# Shaping a nanobody to fit Protein ninG

A tyrosine sits at the end of a helix in Protein ninG, just after a lysine and a glutamate, offering an aromatic ring and a hydroxyl amid charged neighbours. This protein is our target, and the binder is a nanobody.

Target sequence: MKKALSKKLDKLWSDKVKEYGMCEYCHKTKNLNAHHFYSRSIRSVRWDIDNGFCLCVGCHVFSSSFSAHKTPAEFVEWAVEKRGIRWYKTVKERKNTVVKLTDDDYEEIALKLKQTTFDF

Starting nanobody: QVQLVESGGGLVQPGGSLRLSCVASGFTSDNDDMNWFRQAPGKEREFVAGVYYNTDKPYYADSVKGRFTVSRDDAKNTVYLQMNSLKPEDTGVYYCKRIRYGGGLGLWGQGTQVTVSS

Backbone model:
């Protein structure tokens, strides 16, 4: 049961992160992935939109000049430069928070991830 | 009503300059990445330049670095794109778009035509 809910939330989260519409680093619009800034194993931030980056496959995994996977220190430096220190401290605080998620929490997270935010 | 309105386009000779404006109304843009895209006939829209919402730092496509400058005036709810040393390949309709990481359907402006031709 919770495995199916986790897969549903992973999909919703990934789709929401990719609504950015381009790689946040190189600005390519194709082959986009949703990347977890702090590991997806950390339940307090696994489905947190602030813990996600929209990246092309090169900037996510493959590029040795810059990618989340091949140049992780450079990636973190860039991420803080892009989003700011307040964003970083906020996500870090959430990542360090112990959570015990109930079935109702899973459904509430799903509802929040399904919300359409009009950019007025 | 919530709108993004681009202006400042026109016909210019190669090597010339133009300054585009994007005025946001009905909302504040101080919390979102503000971006410029362009579209040439028969091509997909491509990213040109933007400014990060949290740090106010500009970022550019490689093809325009050193020639274009993006800036914001939050008091006027306006984003500017200064385009210098224009080339024929810069021709297209220029759009501004408001984007926030992790969501929100972005709004596009109507676009402003830039034509670089001798």
């Amino acid at each position: 049961m919770k495995k199916a809910l986790s897969k549903k939330l992973d999909k919703l989260w990934s789709d929401k992160v990719k609504e950015y519409g381009m790689c946040e680093y190189c600005h390519k619009t194709k082959n986009l992935n949703a990347h977890h800034f702090y590991s997806r194993s950390i339940r307090s931030v696994r489905w947190d939109i602030d813990n996600g980056f929209c990246l092309c496959v090169g900037c996510h995994v493959f590029s040795s000049s810059f990618s989340a996977h091949k140049t992780p220190a450079e990636f973190v430096e860039w991420a803080v430069e892009k989003r700011g220190i307040r964003w970083y401290k906020t996500v870090k605080e959430r990542k360090n928070t112990v959570v015990k998620l109930t079935d109702d929490d899973y459904e509430e997270i799903a509802l929040k991830l399904k919300q359409t935010t009009f950019d007025f | 009503q919530v709108q993004l309105v681009e202006s400042g386009g026109g016909l210019v000779q190669p090597g010339g300059s133009l300054r585009l404006s994007c005025v946001a109304s009905g909302f504040t843009s101080d919390n979102d990445d503000m971006n410029w895209f362009r579209q040439a006939p028969g091509k997909e829209r491509e990213f040109v330049a933007g400014v990060y919402y949290n740090t106010d730092k500009p970022y550019y496509a490689d093809s325009v670095k050193g020639r274009f400058t993006v800036s914001r005036d939050d008091a006027k709810n306006t984003v500017y794109l200064q385009m210098n040393s224009l080339k024929p390949e810069d021709t297209g309709v220029y759009y501004c778009k408001r984007i926030r990481y992790g969501g929100g359907l972005g709004l596009w402006g109507q676009g402003t035509q830039v034509t670089v031709s001798s």

Every structure and binding effect described here is predicted by computation, not measured. Residues are numbered sequentially along each chain, without an antibody numbering scheme. Each variant makes replacements in the reference, the best nanobody so far, and is compared with it. The first reference is the starting sequence, which has no reliably modelled position on the target.

## 1. D33N

D33 lies in the nanobody's first binding loop, CDR1, with no dependable contacts yet. Can you tell whether D33N gives the target a stronger predicted partner?

It gives a weaker one. Asparagine keeps the size and removes the negative charge, but the pose stays uncertain, so no particular contact can be blamed.

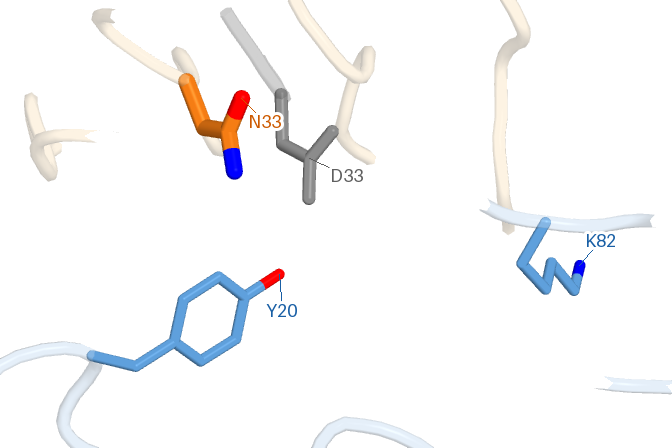
D33N near target Y20 and K82, with the old side chain gray, the new one orange and target residues blue. Dashes in these pictures mark polar contacts in a single prediction; the description keeps to bonds found in a majority of the models.

## 2. N54L

N54, in CDR2, also has no established partner. How does N54L affect the computed favourability of binding?

It goes down. Leucine trades a hydrogen-bonding amide for a hydrophobic group, and the nanobody remains unplaced. Polarity may matter here, though no contact shows it.

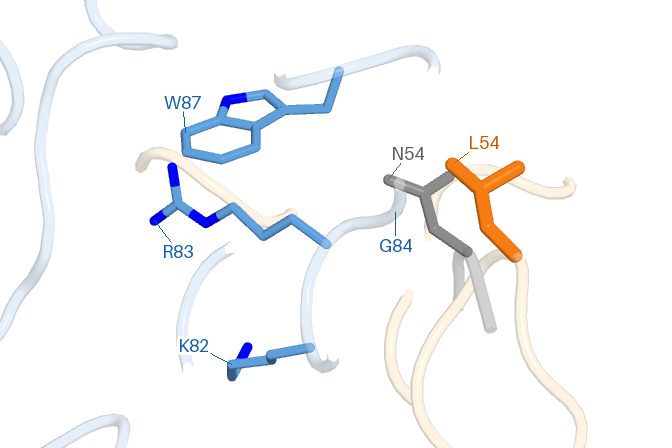
N54L near target K82, R83, G84 and W87.

## 3. L105P

L105 belongs to CDR3, and its contacts are unknown. Would discarding L105P mean missing a better binder?

No, predicted binding declines, and no clear pose emerges. Proline restricts the backbone and removes its hydrogen-bond donor, either of which could hinder this loop.

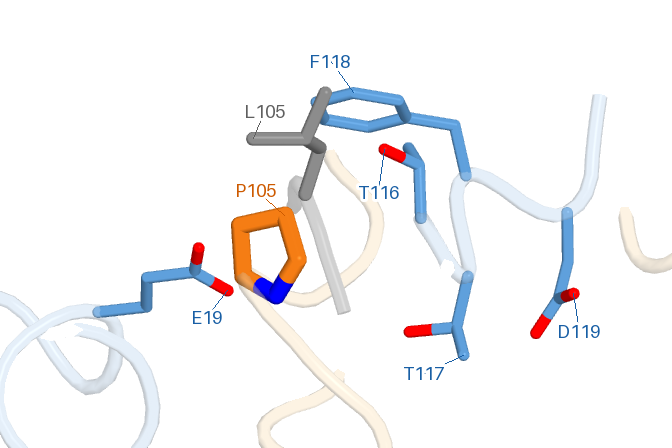
L105P near target E19, T117 and F118.

## 4. Y101F

Y101 is another CDR3 residue without a known partner. Is predicted binding lower or higher after Y101F?

Lower. Only a hydroxyl is removed, so that group may be useful on this ring, but the placement is too uncertain to say how.

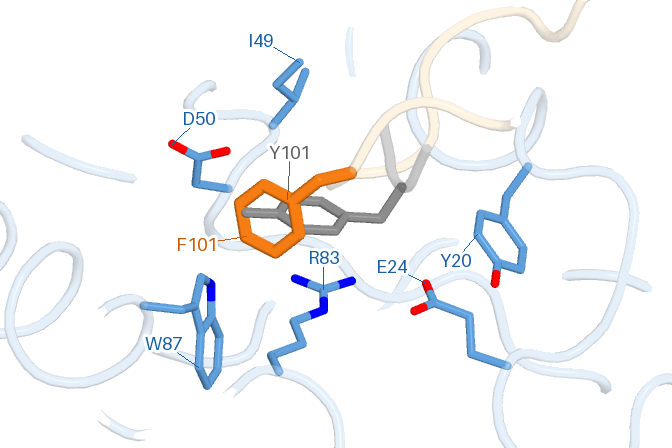
Y101F near target Y20, I49, D50 and R83.

## 5. R98S

R98 stands at the start of CDR3, with no trustworthy contacts. Does R98S offer the target a stronger partner?

The predicted partner is about equivalent, and the reference stays. The serine just grazes target F118, suggesting that neither it nor the long, positive arginine contributes much at this stage.

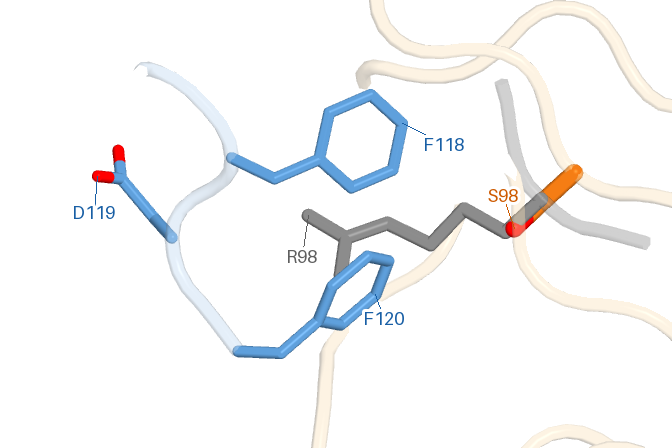
R98S near target F118, D119 and F120.

## 6. G102E+G106R

These two CDR3 glycines have no defined contacts. What does G102E+G106R do to the computed favourability of binding?

It is essentially unaffected, and the pair is not kept. Adding opposite charges leaves the pose unresolved, and we cannot tell whether each is harmless or their effects cancel.

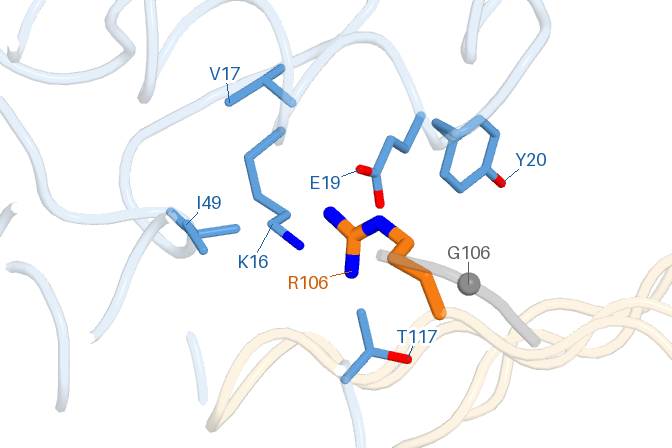
G106R near target K16, E19 and Y20, with the old binder laid onto the new pose.

## 7. G102Y+G104L

G104, like G102, is a CDR3 glycine with no assigned partner. Would we overlook a better binder by setting G102Y+G104L aside?

No, binding is predicted to weaken, again without a settled pose. Two bulky side chains may crowd the loop or limit its bending, but their effects cannot be separated.

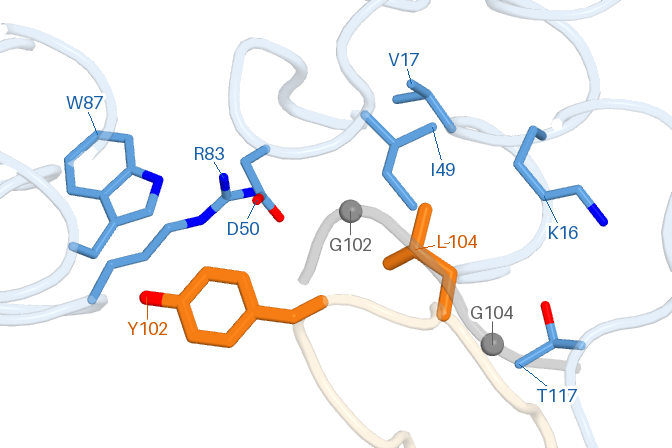
G102Y+G104L near target K16, V17 and I49, with the old binder laid onto the new pose.

## 8. I99S

I99 is a branched, hydrophobic CDR3 residue with no reliable contacts. Does modelled binding rise or fall with I99S?

It rises, and this variant becomes the reference. The nanobody now takes a defined position, with S99 lying against target Y20 and hydrogen-bonding to its backbone. A small polar side chain probably allows an approach that isoleucine obstructs.

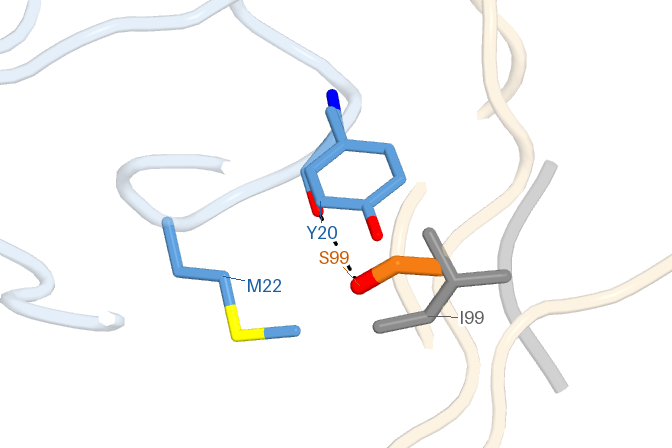
I99S near target Y20 and M22.

## 9. N31T+S99D

In the new reference, N31 of CDR1 hydrogen-bonds to target D119, while S99 holds target Y20. Does N31T+S99D make a stronger predicted partner?

It makes a far weaker one, and the defined pose is lost. Threonine may not reach D119, and aspartate cannot donate a hydrogen bond as serine can. Either could be responsible.

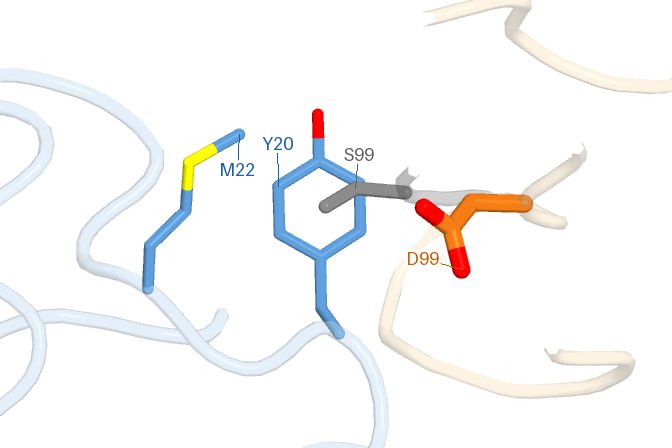
S99D near target Y20 and M22.

## 10. G104L

G104 of CDR3 now brushes target K16, E19 and Y20. How does computed binding respond to G104L alone?

It becomes much less favourable, and the nanobody has no dependable placement. The loop probably runs too close to this helix to fit a leucine, or needs a bend that glycine makes easily.

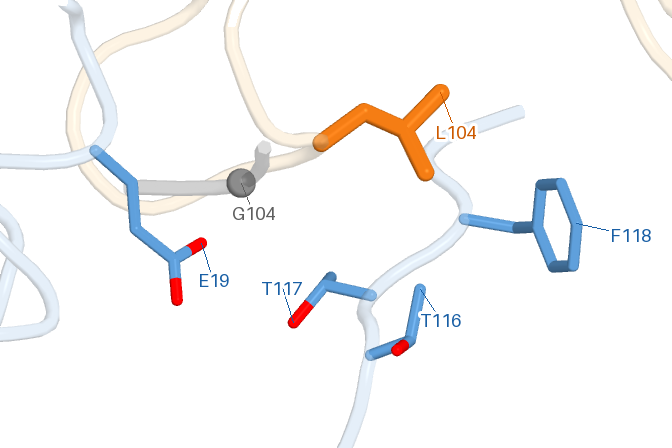
G104L near target E19, T117 and F118.

## 11. K57S

K57, in CDR2, rests against target E81 and forms a salt bridge with it. Would leaving out K57S cost us a better binder?

No, predicted binding declines and the pose becomes uncertain. Serine has neither lysine's positive charge nor its long hydrocarbon stem, so either loss could matter.

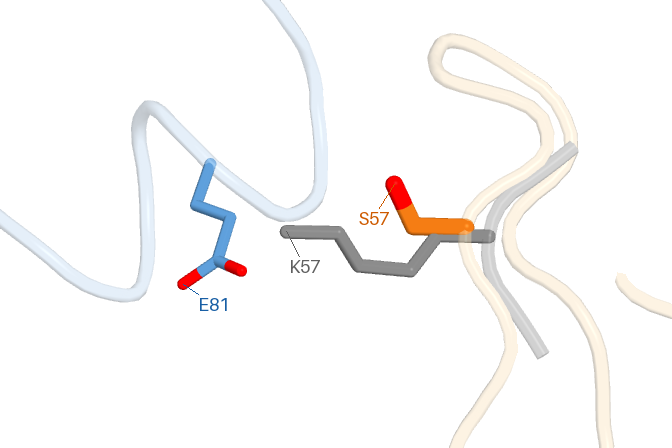
K57S near target E81.

## 12. K57V

The reference still has K57 paired with target E81. Is predicted binding lower or higher after K57V?

Much higher, and K57V joins I99S in the reference. Valine keeps contact with E81 without a salt bridge. Nearby, nanobody Y52 gains a hydrogen bond to target W78, and nanobody T55 settles against E81 and bonds to its backbone. Nanobody K97 loses contact with target G21.

The charge is evidently dispensable. Nonpolar contact seems to matter more: serine offers too little, lysine supplies it through a long, flexible chain, and compact valine may supply it while letting CDR2 sit closer.

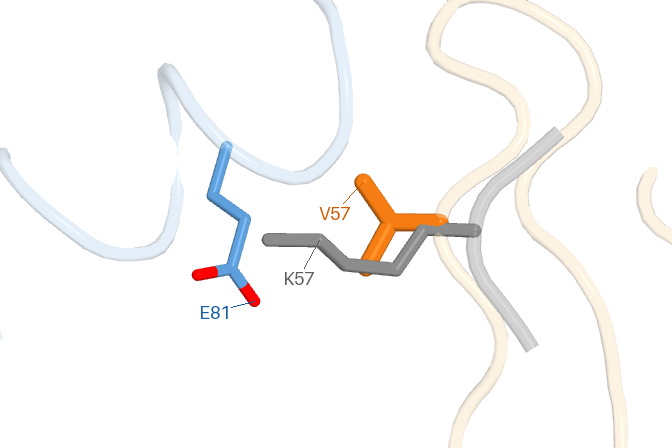
K57V near target E81.

## 13. Y101T+L105H

In CDR3, Y101 touches target Y20, D50 and R83 and hydrogen-bonds to D50, while L105 leans on target F118. Is Y101T+L105H expected to give the target a stronger partner?

Yes, and both replacements are carried forward. T101 meets target I49, while H105 lies against target E19 and makes a backbone-to-backbone hydrogen bond with it. Nanobody T28 also gains contact with target F120.

The loop seems to find a better seat along the helix, though neither replacement can take the credit alone. Proline could not donate a backbone hydrogen bond at 105, which may bear on variant 3.

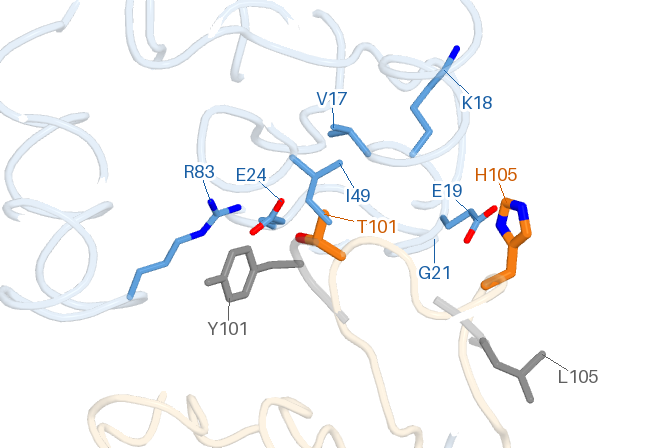
Y101T+L105H near target E19, I49 and R83.

## 14. Y52Q

Y52, in CDR2, hydrogen-bonds to target W78 and presses against target K82. What happens to the computed favourability of binding with Y52Q?

It drops sharply, and the pose is no longer reliable. Glutamine can form hydrogen bonds, but it probably cannot match the reach of tyrosine or the flat surface its ring offers the lysine.

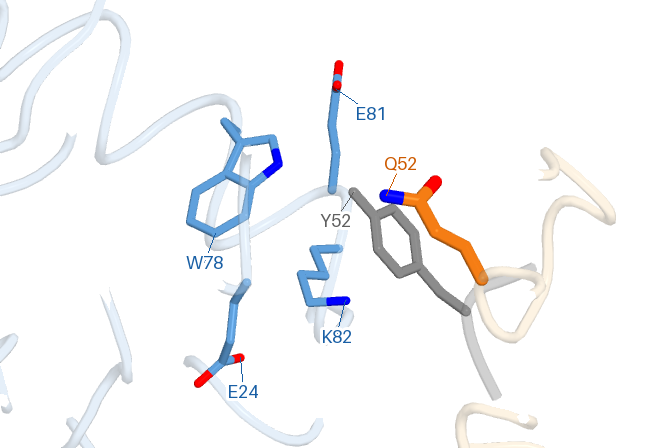
Y52Q near target W78, E81 and K82.

## 15. P58T

P58, also in CDR2, makes no lasting contact with the target. Would passing over P58T mean missing a better binder?

No, predicted binding is far worse. Threonine makes no steady contact either. Nanobody T55 gains a hydrogen bond to the backbone of target K82, while nanobody T28 loses target F120. These shifts hardly explain so large a decline, and proline may be holding CDR2 in shape.

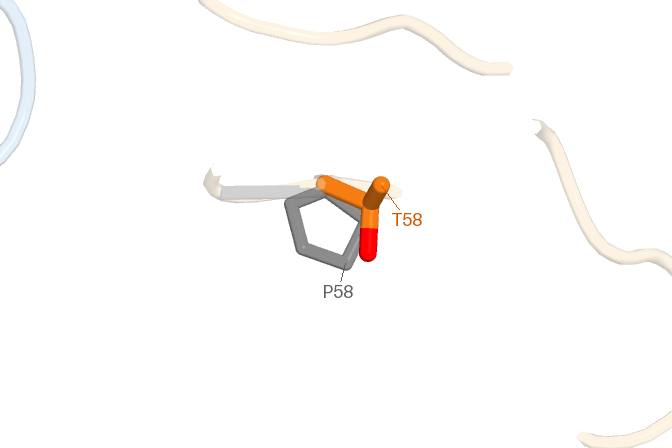
P58T, with no target residue close enough to be drawn.

## 16. G103K+G106S

These two CDR3 glycines each touch target E19 only lightly. Does G103K+G106S lower or raise modelled binding?

It lowers it. K103 skims target T117 and forms no salt bridge with E19. S106 gains a backbone-to-backbone hydrogen bond with E19, but nanobody T28 loses target F120. The added side chains may shift the loop at a cost the new bond does not repay.

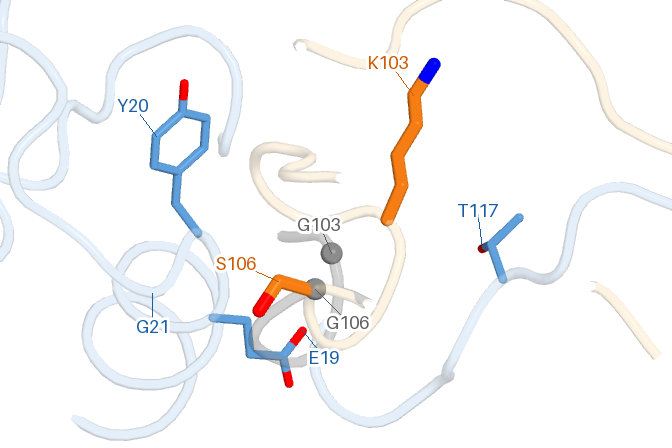
G103K+G106S near target E19, Y20 and T117, with the old binder laid onto the new pose.

## 17. D56G+G103K

D56 of CDR2 has no steady partner, and G103 of CDR3 grazes target E19. Does D56G+G103K give a stronger predicted partner?

No, a weaker one. G56 stays unengaged and K103 rests on target T117, while nanobody T28 loses target F120 and nanobody D33 loses its packing against target Y20. G103K appears in both this decline and the previous one, which makes it suspect, but it is never tested alone.

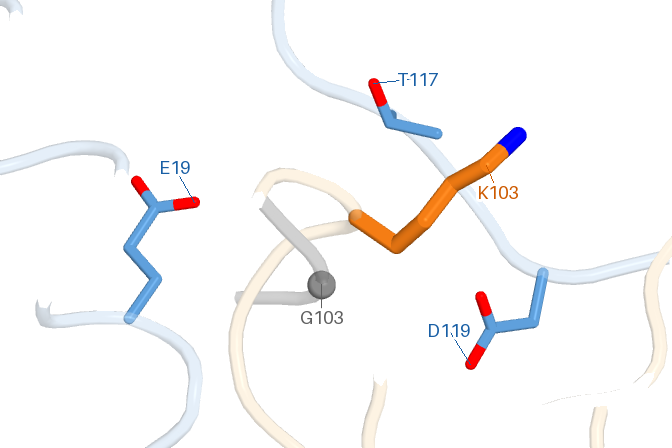
G103K near target E19, T117 and D119.

## What the target asks of a binder

The best design is variant 13, carrying K57V+I99S+Y101T+L105H. It is predicted to bind far better than the start, with a confidently modelled interface.

Final nanobody: QVQLVESGGGLVQPGGSLRLSCVASGFTSDNDDMNWFRQAPGKEREFVAGVYYNTDVPYYADSVKGRFTVSRDDAKNTVYLQMNSLKPEDTGVYYCKRSRTGGGHGLWGQGTQVTVSS

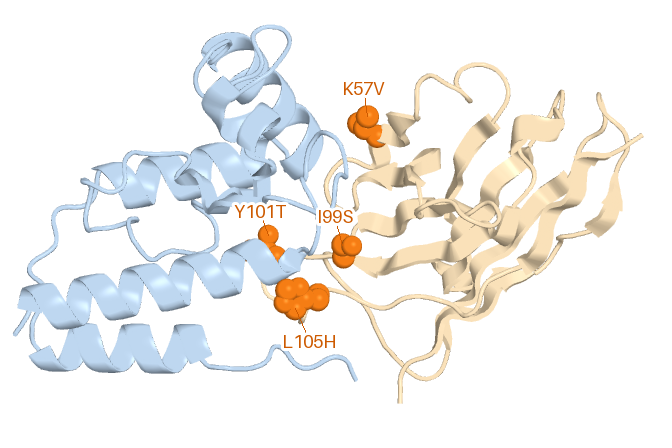
The whole final complex, with the target pale blue, the binder pale orange and side chains that differ from the start as orange spheres.

At the helix ending in target Y20, the predictions favour a close-fitting CDR3. Small, polar S99 lies against Y20, while G102, G104 and H105 use their backbones to hydrogen-bond with target K16 and E19. T101, favoured together with H105, meets target I49. From CDR1, D33 hydrogen-bonds to Y20 and forms a salt bridge with target K82.

Along target W78 to R83, they favour a CDR2 with aromatic Y52, compact hydrophobic V57 and polar N54 and T55, which bond to the target's backbone. P58 appears to give support without touching.

Around these patches, nanobody N35 and F37 cover target M22, and nanobody F47 and Y59 meet target H27. Nanobody E44 pairs with target K30, and nanobody R100 and T28 reach target T117 and F120, respectively. These contacts are not tested by replacement.

The predictions argue against leucine at nanobody position 104, serine at 57, and giving up Y52 or P58. Less certainly, they discourage lysine at 103, proline at 105, and replacing D33 or N54. Above all, they favour a close fit with backbone hydrogen bonds, even where that means surrendering a salt bridge.